# Side-chain swaps in a minibinder against prepilin peptidase

The target was prepilin peptidase from Photobacterium.

Target sequence: MDYQSILHLCENRQRLNTLIETKRNRYNLLLKRSRTLKQQIRYIDEQLITNINTPPIPSPSVSSQQNAAEIFQRTLRQQWKKKQQLLHIETTMAIHAKSIERIEVLVEETTNTLRAYKRQVVNREAIDIQLLLQLKQLEIKLLLTLESYNIDANVSR

Starting binder sequence: DDDERFDGVYIVILSFKDALFRSGDPERFRRVRRIIERLMEDPRDLEAYEEALRLAREYGIFDEDEERAFVRVFRRLR

Structure prediction before any mutation:
Amino acid sequence: MDYQSILHLCENRQRLNTLIETKRNRYNLLLKRSRTLKQQIRYIDEQLITNINTPPIPSPSVSSQQNAAEIFQRTLRQQWKKKQQLLHIETTMAIHAKSIERIEVLVEETTNTLRAYKRQVVNREAIDIQLLLQLKQLEIKLLLTLESYNIDANVSR
Amino acid sequence: DDDERFDGVYIVILSFKDALFRSGDPERFRRVRRIIERLMEDPRDLEAYEEALRLAREYGIFDEDEERAFVRVFRRLR
């Protein structure tokens, strides 16, 4: 491979490493929010259980009973909304975790292939044709991966 | 042998870019980038090789085998 191709491969691998760190930071923020939501949902669950298990006060008035039912229904709606928020966060976290795993595999493959290439260069060995083909495939894979995340692979000159 | 002279440029690209991106130091990044650009334009640029060797020793970039291979290229250019 020529010098420019090797340089681009090294730079694009670093751009993927930066993307991984960005996705890890997003994942950790979502994890913190998910923990807060789970605590809030648990608190609402405890309120609902307490209301079910509390003996009814002998009916003071019809409007008091209607108000209690309205508060209970509002609490159920609040819980449902928080559960929907949690589902969204957990789905987003799973998407980030999958992306990180895929990108990490690609970065590791690129690193191992570059290391093998460097060893052959340092030792003045004939460069293995399978290694060159793998480097060319990785050049394309890294470029396509960066483009799928709208990252400019040619920014560093 | 022209192929052996080009081996030095590959060693610089492969060893320097990885090590210096991880450092996050913009000054080191710029110095390394200029050396790579000089060597890509002229693989026989002895001054660029000398600067690369100084930076590699200063930054601890090369392992023993890499430095030996790089010094071998440098000596052949003299």
């Amino acid at each position: 491979m020529d010098y420019q191709s090797i340089l681009h491969l090294c730079e694009n691998r670093q751009r993927l490493n930066t993307l991984i760190e960005t996705k890890r930071n997003r994942y950790n923020l979502l994890l913190k929010r998910s923990r807060t939501l789970k605590q809030q949902i648990r608190y609402i669950d405890e309120q609902l259980i307490t209301n079910i298990n509390t003996p009814p006060i002998p009916s003071p008035s019809v409007s008091s009973q209607q108000n209690a039912a309205e508060i209970f229904q509002r609490t159920l709606r609040q819980q449902w909304k928080k559960k929907q928020q949690l589902l969204h966060i957990e789905t987003t976290m799973a998407i980030h975790a999958k992306s990180i795993e895929r990108i990490e595999v690609l970065v590791e493959e690129t690193t191992n292939t570059l290391r093998a290439y460097k060893r052959q260069v340092v030792n003045r060995e004939a460069i293995d044709i399978q290694l060159l083909l793998q480097l060319k495939q990785l050049e394309i894979k890294l470029l396509l991966t960066l483009e799928s995340y709208n990252i400019d692979a040619n920014v560093s000159r | 042998d022209d192929d052996e002279r080009f081996d030095g440029v590959y060693i610089v690209i492969l060893s320097f870019k990885d090590a210096l991106f991880r450092s996050g130091d913009p000054e080191r990044f710029r110095r390394v980038r200029r050396i790579i650009e000089r060597l890509m334009e002229d693989p026989r640029d002895l001054e660029a090789y000398e600067e690369a060797l100084r930076l590699a020793r200063e930054y601890g970039i090369f392992d023993e085998d890499e430095e030996r291979a790089f010094v071998r290229v440098f000596r052949r250019l003299r």

All structures and binding outcomes here were predicted by computation, and none was measured.

1. D7R, in the binder's first helix, was predicted to be damaging relative to the starting parent sequence. The swap reversed a negative charge, but neither sequence could be placed reliably on the target, so no contact explained the result.

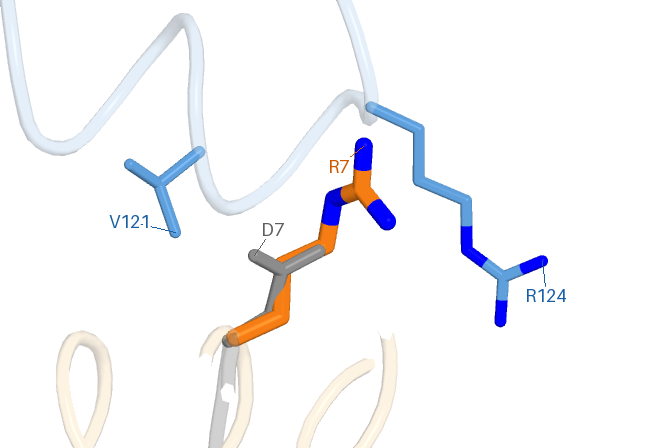
D7R is shown with target V121 and R124, with the old side chain in gray, the new one in orange and target residues in blue. In every panel, a dashed line is a polar contact in that particular model; some don't hold up in repeat predictions, and the text doesn't count them.

2. Y10W/F21Q came out behind in the prediction. These helix 1 swaps enlarged one aromatic ring and replaced another with a polar amide. The binding mode remained uncertain, and their effects could not be separated.

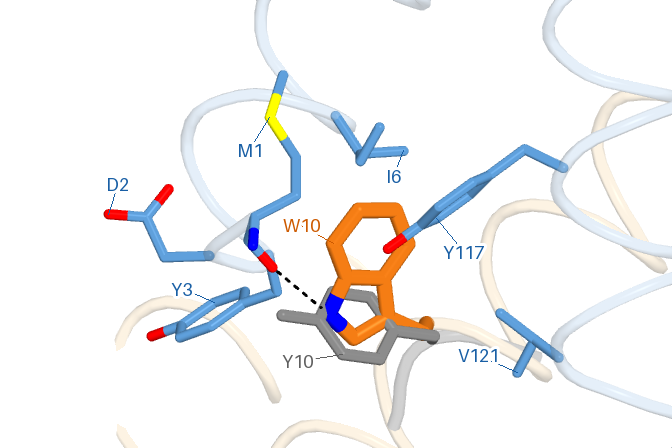
Y10W is shown with target residues including Y3, I6, Y117 and V121.

3. D65F was predicted to be deleterious. It traded an acid in helix 4 for a hydrophobic ring, but gave no dependable model of the complex from which to read a cause.

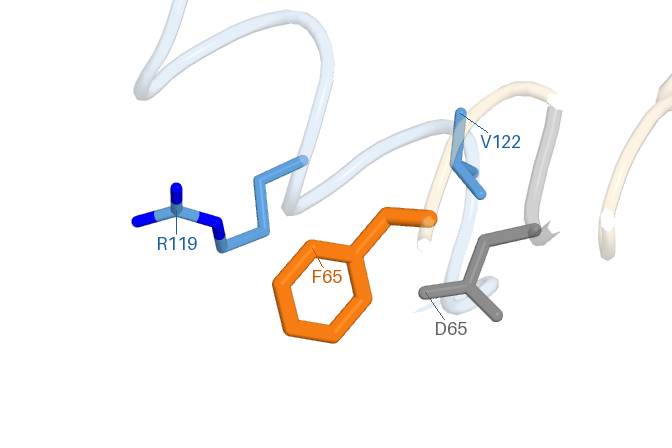
D65F is shown with target R119 and V122.

4. F21N was predicted to destabilize the complex. Asparagine is polar and a poor helix former, which might have mattered in helix 1, although the docking was too uncertain to tell.

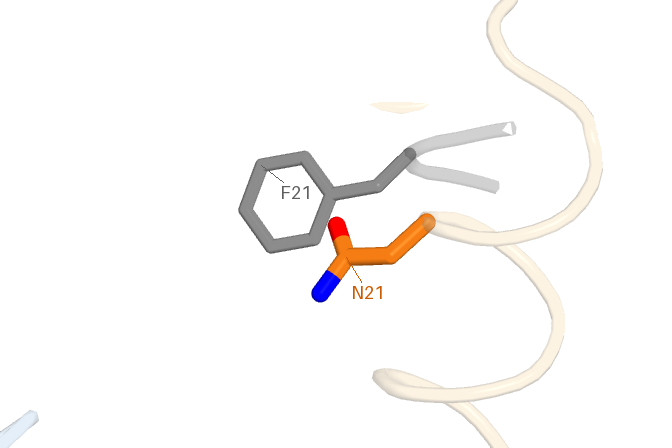
F21N is shown with the old binder overlaid on the new pose and no target residue close enough to draw.

5. L14F fell behind the parent sequence in the prediction. This helix 1 position stayed hydrophobic but grew bulkier, again with no trustworthy contacts to interpret. The starting binder remained the parent.

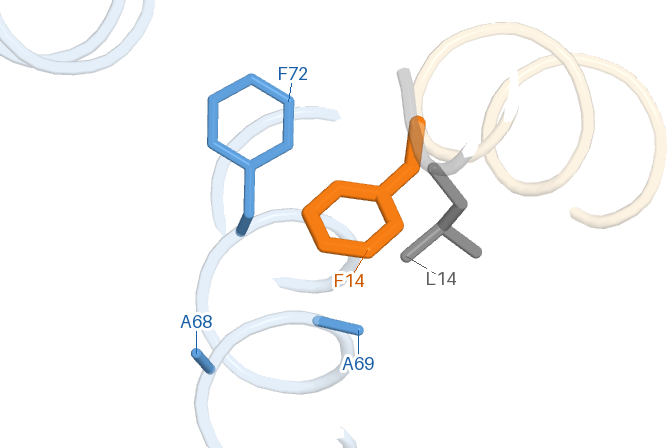
L14F is shown with target A68, A69 and F72, with the old binder overlaid on the new pose.

6. F6R/D7R was predicted to be highly advantageous and became the parent sequence. Helix 1 now had a well-defined place on the target: binder R6 lay against target Y3, while binder R7 hydrogen-bonded to the backbone of target V121 and rested against target R124 despite their like charges. Arginine's long stem and hydrogen-bonding tip plausibly suited these roles. Since D7R alone had come out behind, the gain needed F6R, either by itself or in partnership with D7R.

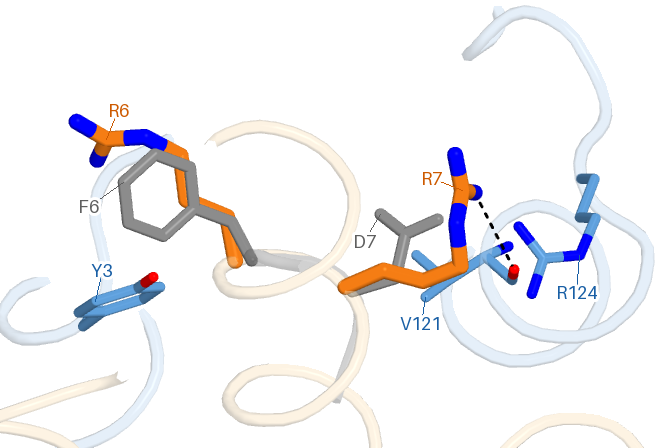
F6R and D7R are shown with target Y3, V121 and R124.

7. With V32I/V73I, the modelled interface improved, and both swaps were kept. Binder position 32, in helix 2, had no persistent target contact with either residue, and position 73, in helix 4, lost a glancing touch with target R124. Elsewhere, binder R7 and I11 engaged target V122, while binder A69 and R72 lost contacts. The larger side chains may have adjusted how the helices packed together.

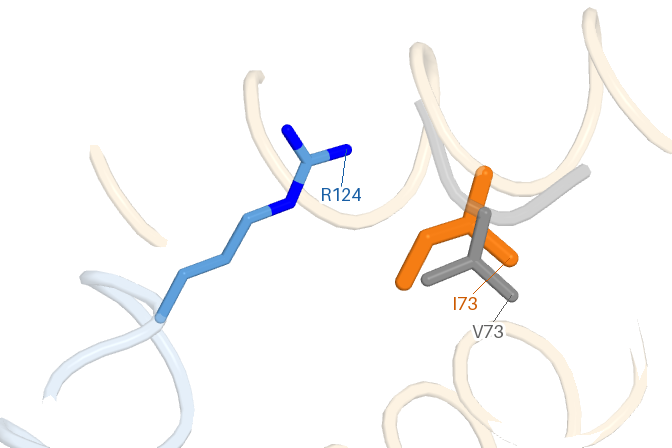
V73I is shown with target R124.

8. Y10L was predicted to be beneficial and was carried forward. The helix 1 tyrosine had hydrogen-bonded to the backbone of target M1 and leaned on target Y3 and I6. Leucine instead nestled among target Y3, Y117 and V121. Binder R6 took over the bond to M1 and binder I13 reached target L7, although binder R7 lost its bond to target V122. The benefit may have come from this wider rearrangement.

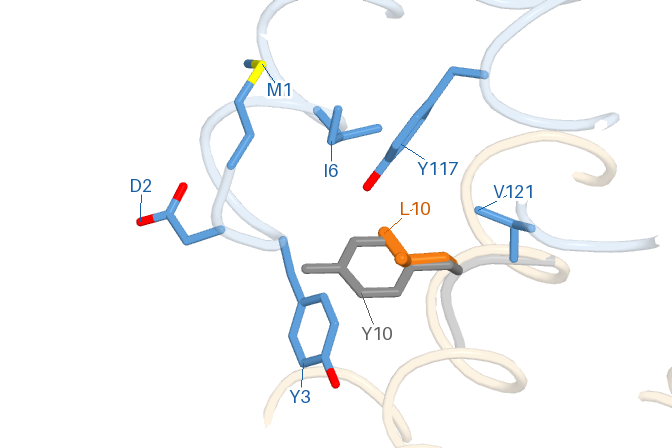
Y10L is shown with target residues including M1, Y3, Y117 and V121.

9. K17Y was predicted to be neutral and was not kept. The helix 1 lysine had touched target C10, and tyrosine added contact with target L7 and E11, including a hydrogen bond to the latter. Binder D18 switched salt-bridge partners, while binder F21 and A69 lost packing, perhaps offsetting the gains.

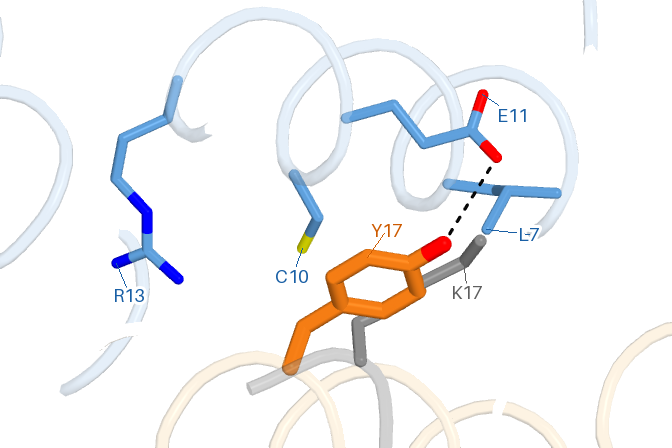
K17Y is shown with target L7, C10, E11 and R13.

10. With M40Q/E66D, the modelled interface deteriorated sharply, so the parent sequence stood. Binder M40, in helix 2, had fitted against target Y3, Q4 and L7, which the more polar glutamine only grazed. In helix 4, the shorter D66 kept the salt bridge to target K118 and added one to target R119, but no longer packed against K118. Lost nonpolar contact was a likely cause, though this variant could not apportion the blame.

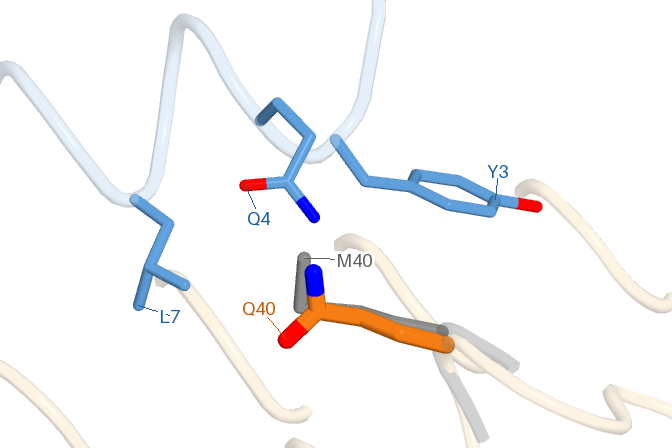
M40Q is shown with target Y3, Q4 and L7.

11. E4W was predicted to be tolerated, with no advantage to carry forward. Near the start of helix 1, a salt bridge to target R124 gave way to tryptophan packing against the same residue. Aromatic rings often sit well against arginine, so one interaction may have substituted for the other.

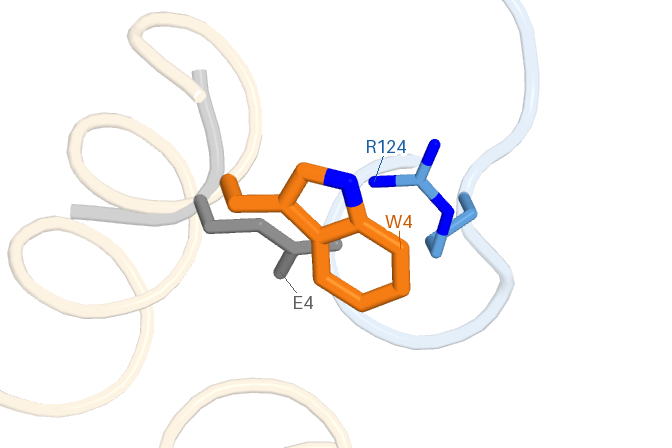
E4W is shown with target R124.

12. E4D/R72I came out level in the prediction, leaving the parent sequence unchanged. The shorter acid at binder position 4 lost the salt bridge and only brushed target R124. In helix 4, isoleucine removed both the packing and the like-charge encounter between binder R72 and that same arginine. Lost attraction and relieved repulsion may have cancelled.

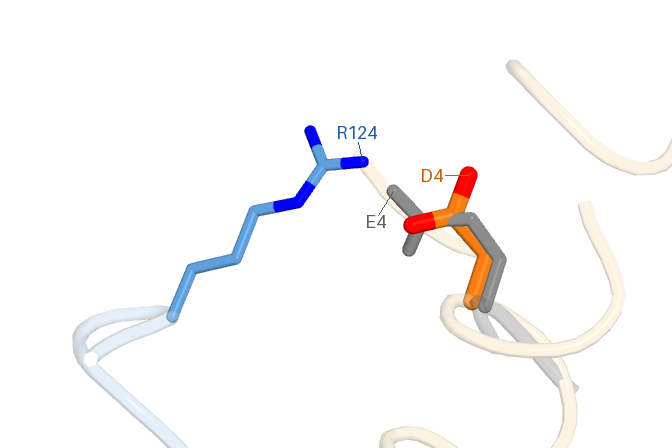
E4D is shown with target R124.

13. L20E came out ahead in the prediction and joined the parent sequence. Neither side chain at this helix 1 position made lasting contact with the target, so the effect was presumably indirect. Nearby, binder D18 exchanged a salt bridge with target R13 for one with target R115, and binder R7 regained its hydrogen bond to the backbone of target V122. Extra negative charge may also have suited this basic region of the target.

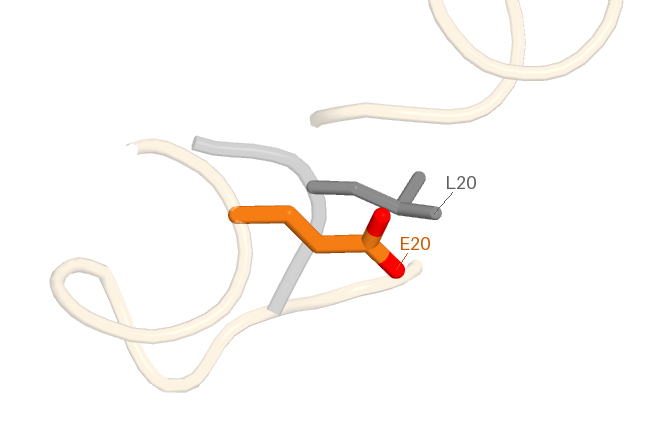
L20E is shown with the old binder overlaid on the new pose and no target residue near enough to draw.

14. V9I/R54D made little difference to the prediction and was set aside. Binder position 9, in helix 1, sat against target Y3 as either valine or isoleucine, while position 54, in helix 3, stayed out of the interface. Binder D18 lost its salt bridge to target K118 at no evident net cost.

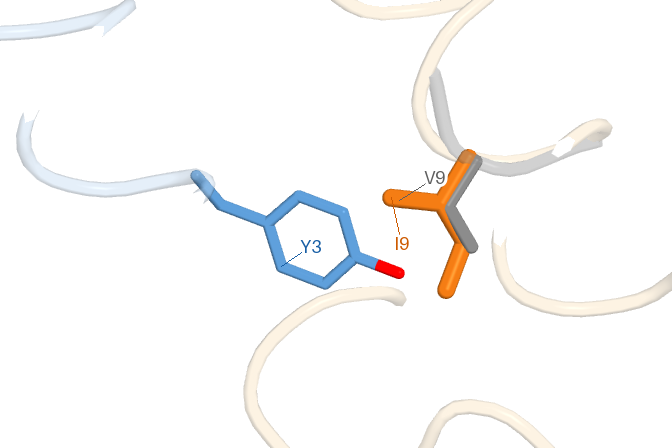
V9I is shown with target Y3.

15. L14W was predicted to be severely damaging and was dropped. In the middle of helix 1, leucine had tucked between target I6, Y117 and K118. Tryptophan kept K118 but shifted to target L114 and R115, hydrogen-bonding to the L114 backbone. Binder L10 also lost target V121, and binder R7 lost its bond to target V122. The ring was probably too large for the site, consistent with the earlier result for L14F.

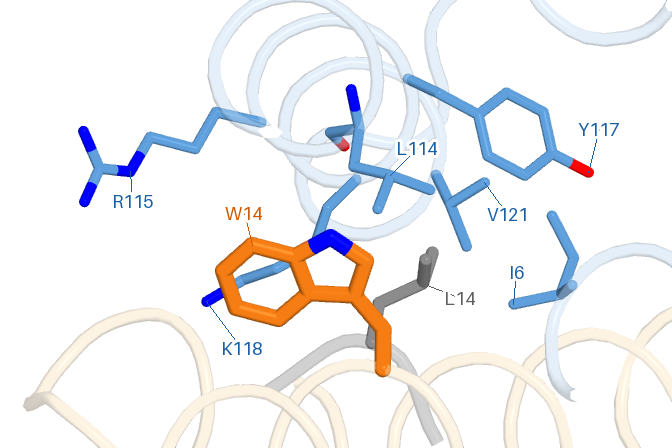
L14W is shown with target I6, L114, R115, Y117, K118 and V121.

16. L10F/E66D was predicted to be neutral, and the parent sequence was retained. Phenylalanine kept contact with target Y3 and traded target V121 for D2 and Y117. Binder D66 preserved the salt bridge to target K118 but gave up packing against K118 and V122. Tolerance of E66D here suggested that M40Q had been the main liability in variant 10, although neither swap was tested alone.

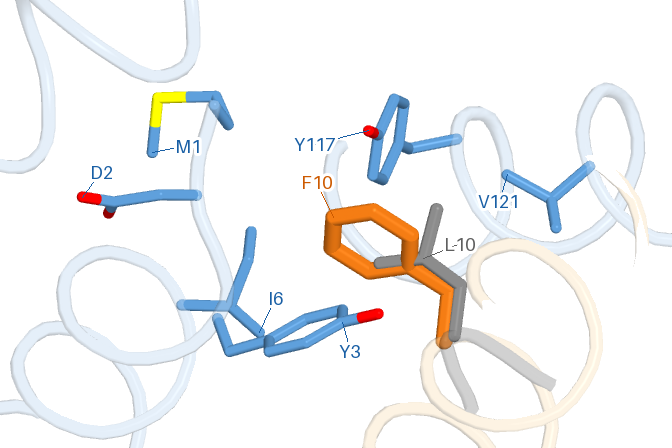
L10F is shown with target residues including D2, Y3, Y117 and V121.

17. L10Y was predicted to be tolerated, without a gain, so leucine stayed. The restored tyrosine again met target Y3 and I6 in place of Y3 and V121, and took the hydrogen bond to target M1 back from binder R6. Leucine's advantage in variant 8 therefore seemed to depend on the surrounding sequence, which now included L20E.

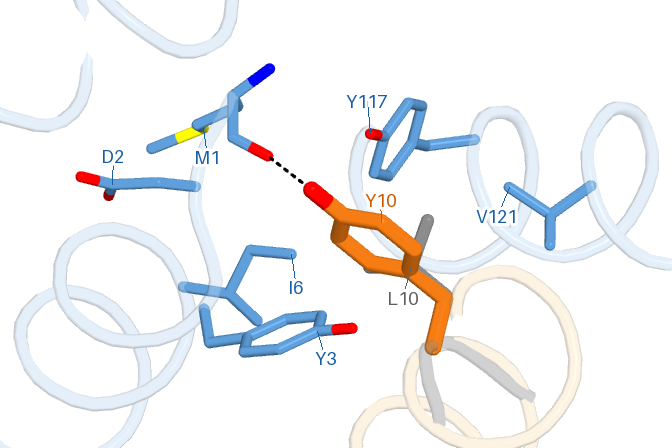
L10Y is shown with target residues including M1, Y3, I6 and V121.

18. I11K/I13F was predicted to destabilize the complex greatly and was discarded. In helix 1, binder I11 had covered target V122, and binder I13 had lain against target Y3 and I6. After the swaps, the binder could no longer be placed reliably. A charge on a hydrophobic contact, an oversized ring, or both could have been responsible.

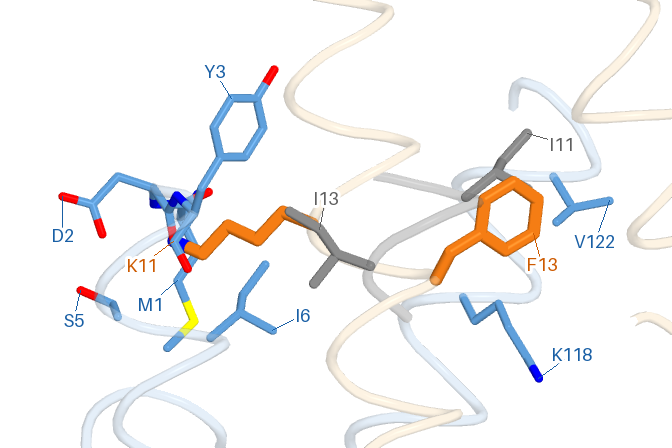
I11K and I13F are shown with the variant overlaid on the earlier design's pose, beside target residues including Y3, I6, K118 and V122.

The best design overall was variant 13, which carried F6R/D7R/Y10L/L20E/V32I/V73I. It came out far ahead of the start in the prediction, with a confidently modelled interface.

Final binder sequence: DDDERRRGVLIVILSFKDAEFRSGDPERFRRIRRIIERLMEDPRDLEAYEEALRLAREYGIFDEDEERAFVRIFRRLR

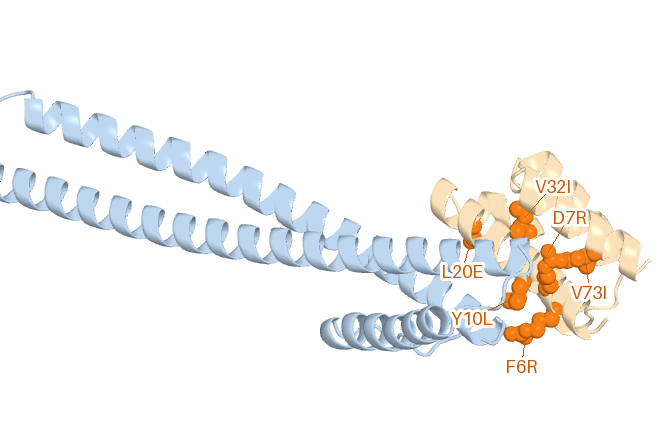
The whole final complex is shown with the target in pale blue, the binder in pale orange and side chains that differ from the start as orange spheres.

Against this target, the predictions favored a binder whose first helix laid medium-sized hydrophobic side chains (V9, L10, I11, I13 and L14) across target Y3, I6, Y117, V121 and V122. Binder I36 and M40 extended that surface over target L7 from helix 2, while binder F21 rested against target R13, N17 and V107. Position 14 did best as leucine, whereas position 10 accepted leucine, tyrosine or phenylalanine in the final background.

Around this core, the predictions favored arginines at binder positions 6 and 7, which reached the target backbone at M1, V121 and V122. Acids faced the target's basic residues: binder E4 paired with R124, binder D18 with R115 and K118, and binder E66 with K118, though positions 4 and 66 had some latitude. Away from the contacts, glutamate at binder position 20 and the isoleucine pair at 32 and 73 were also favored.

The predictions argued against bulky rings at position 14, against combining lysine at 11 with phenylalanine at 13, and probably against a polar replacement for M40. Amides at position 21 also looked unfavorable, though they were tried only while the binding mode was uncertain.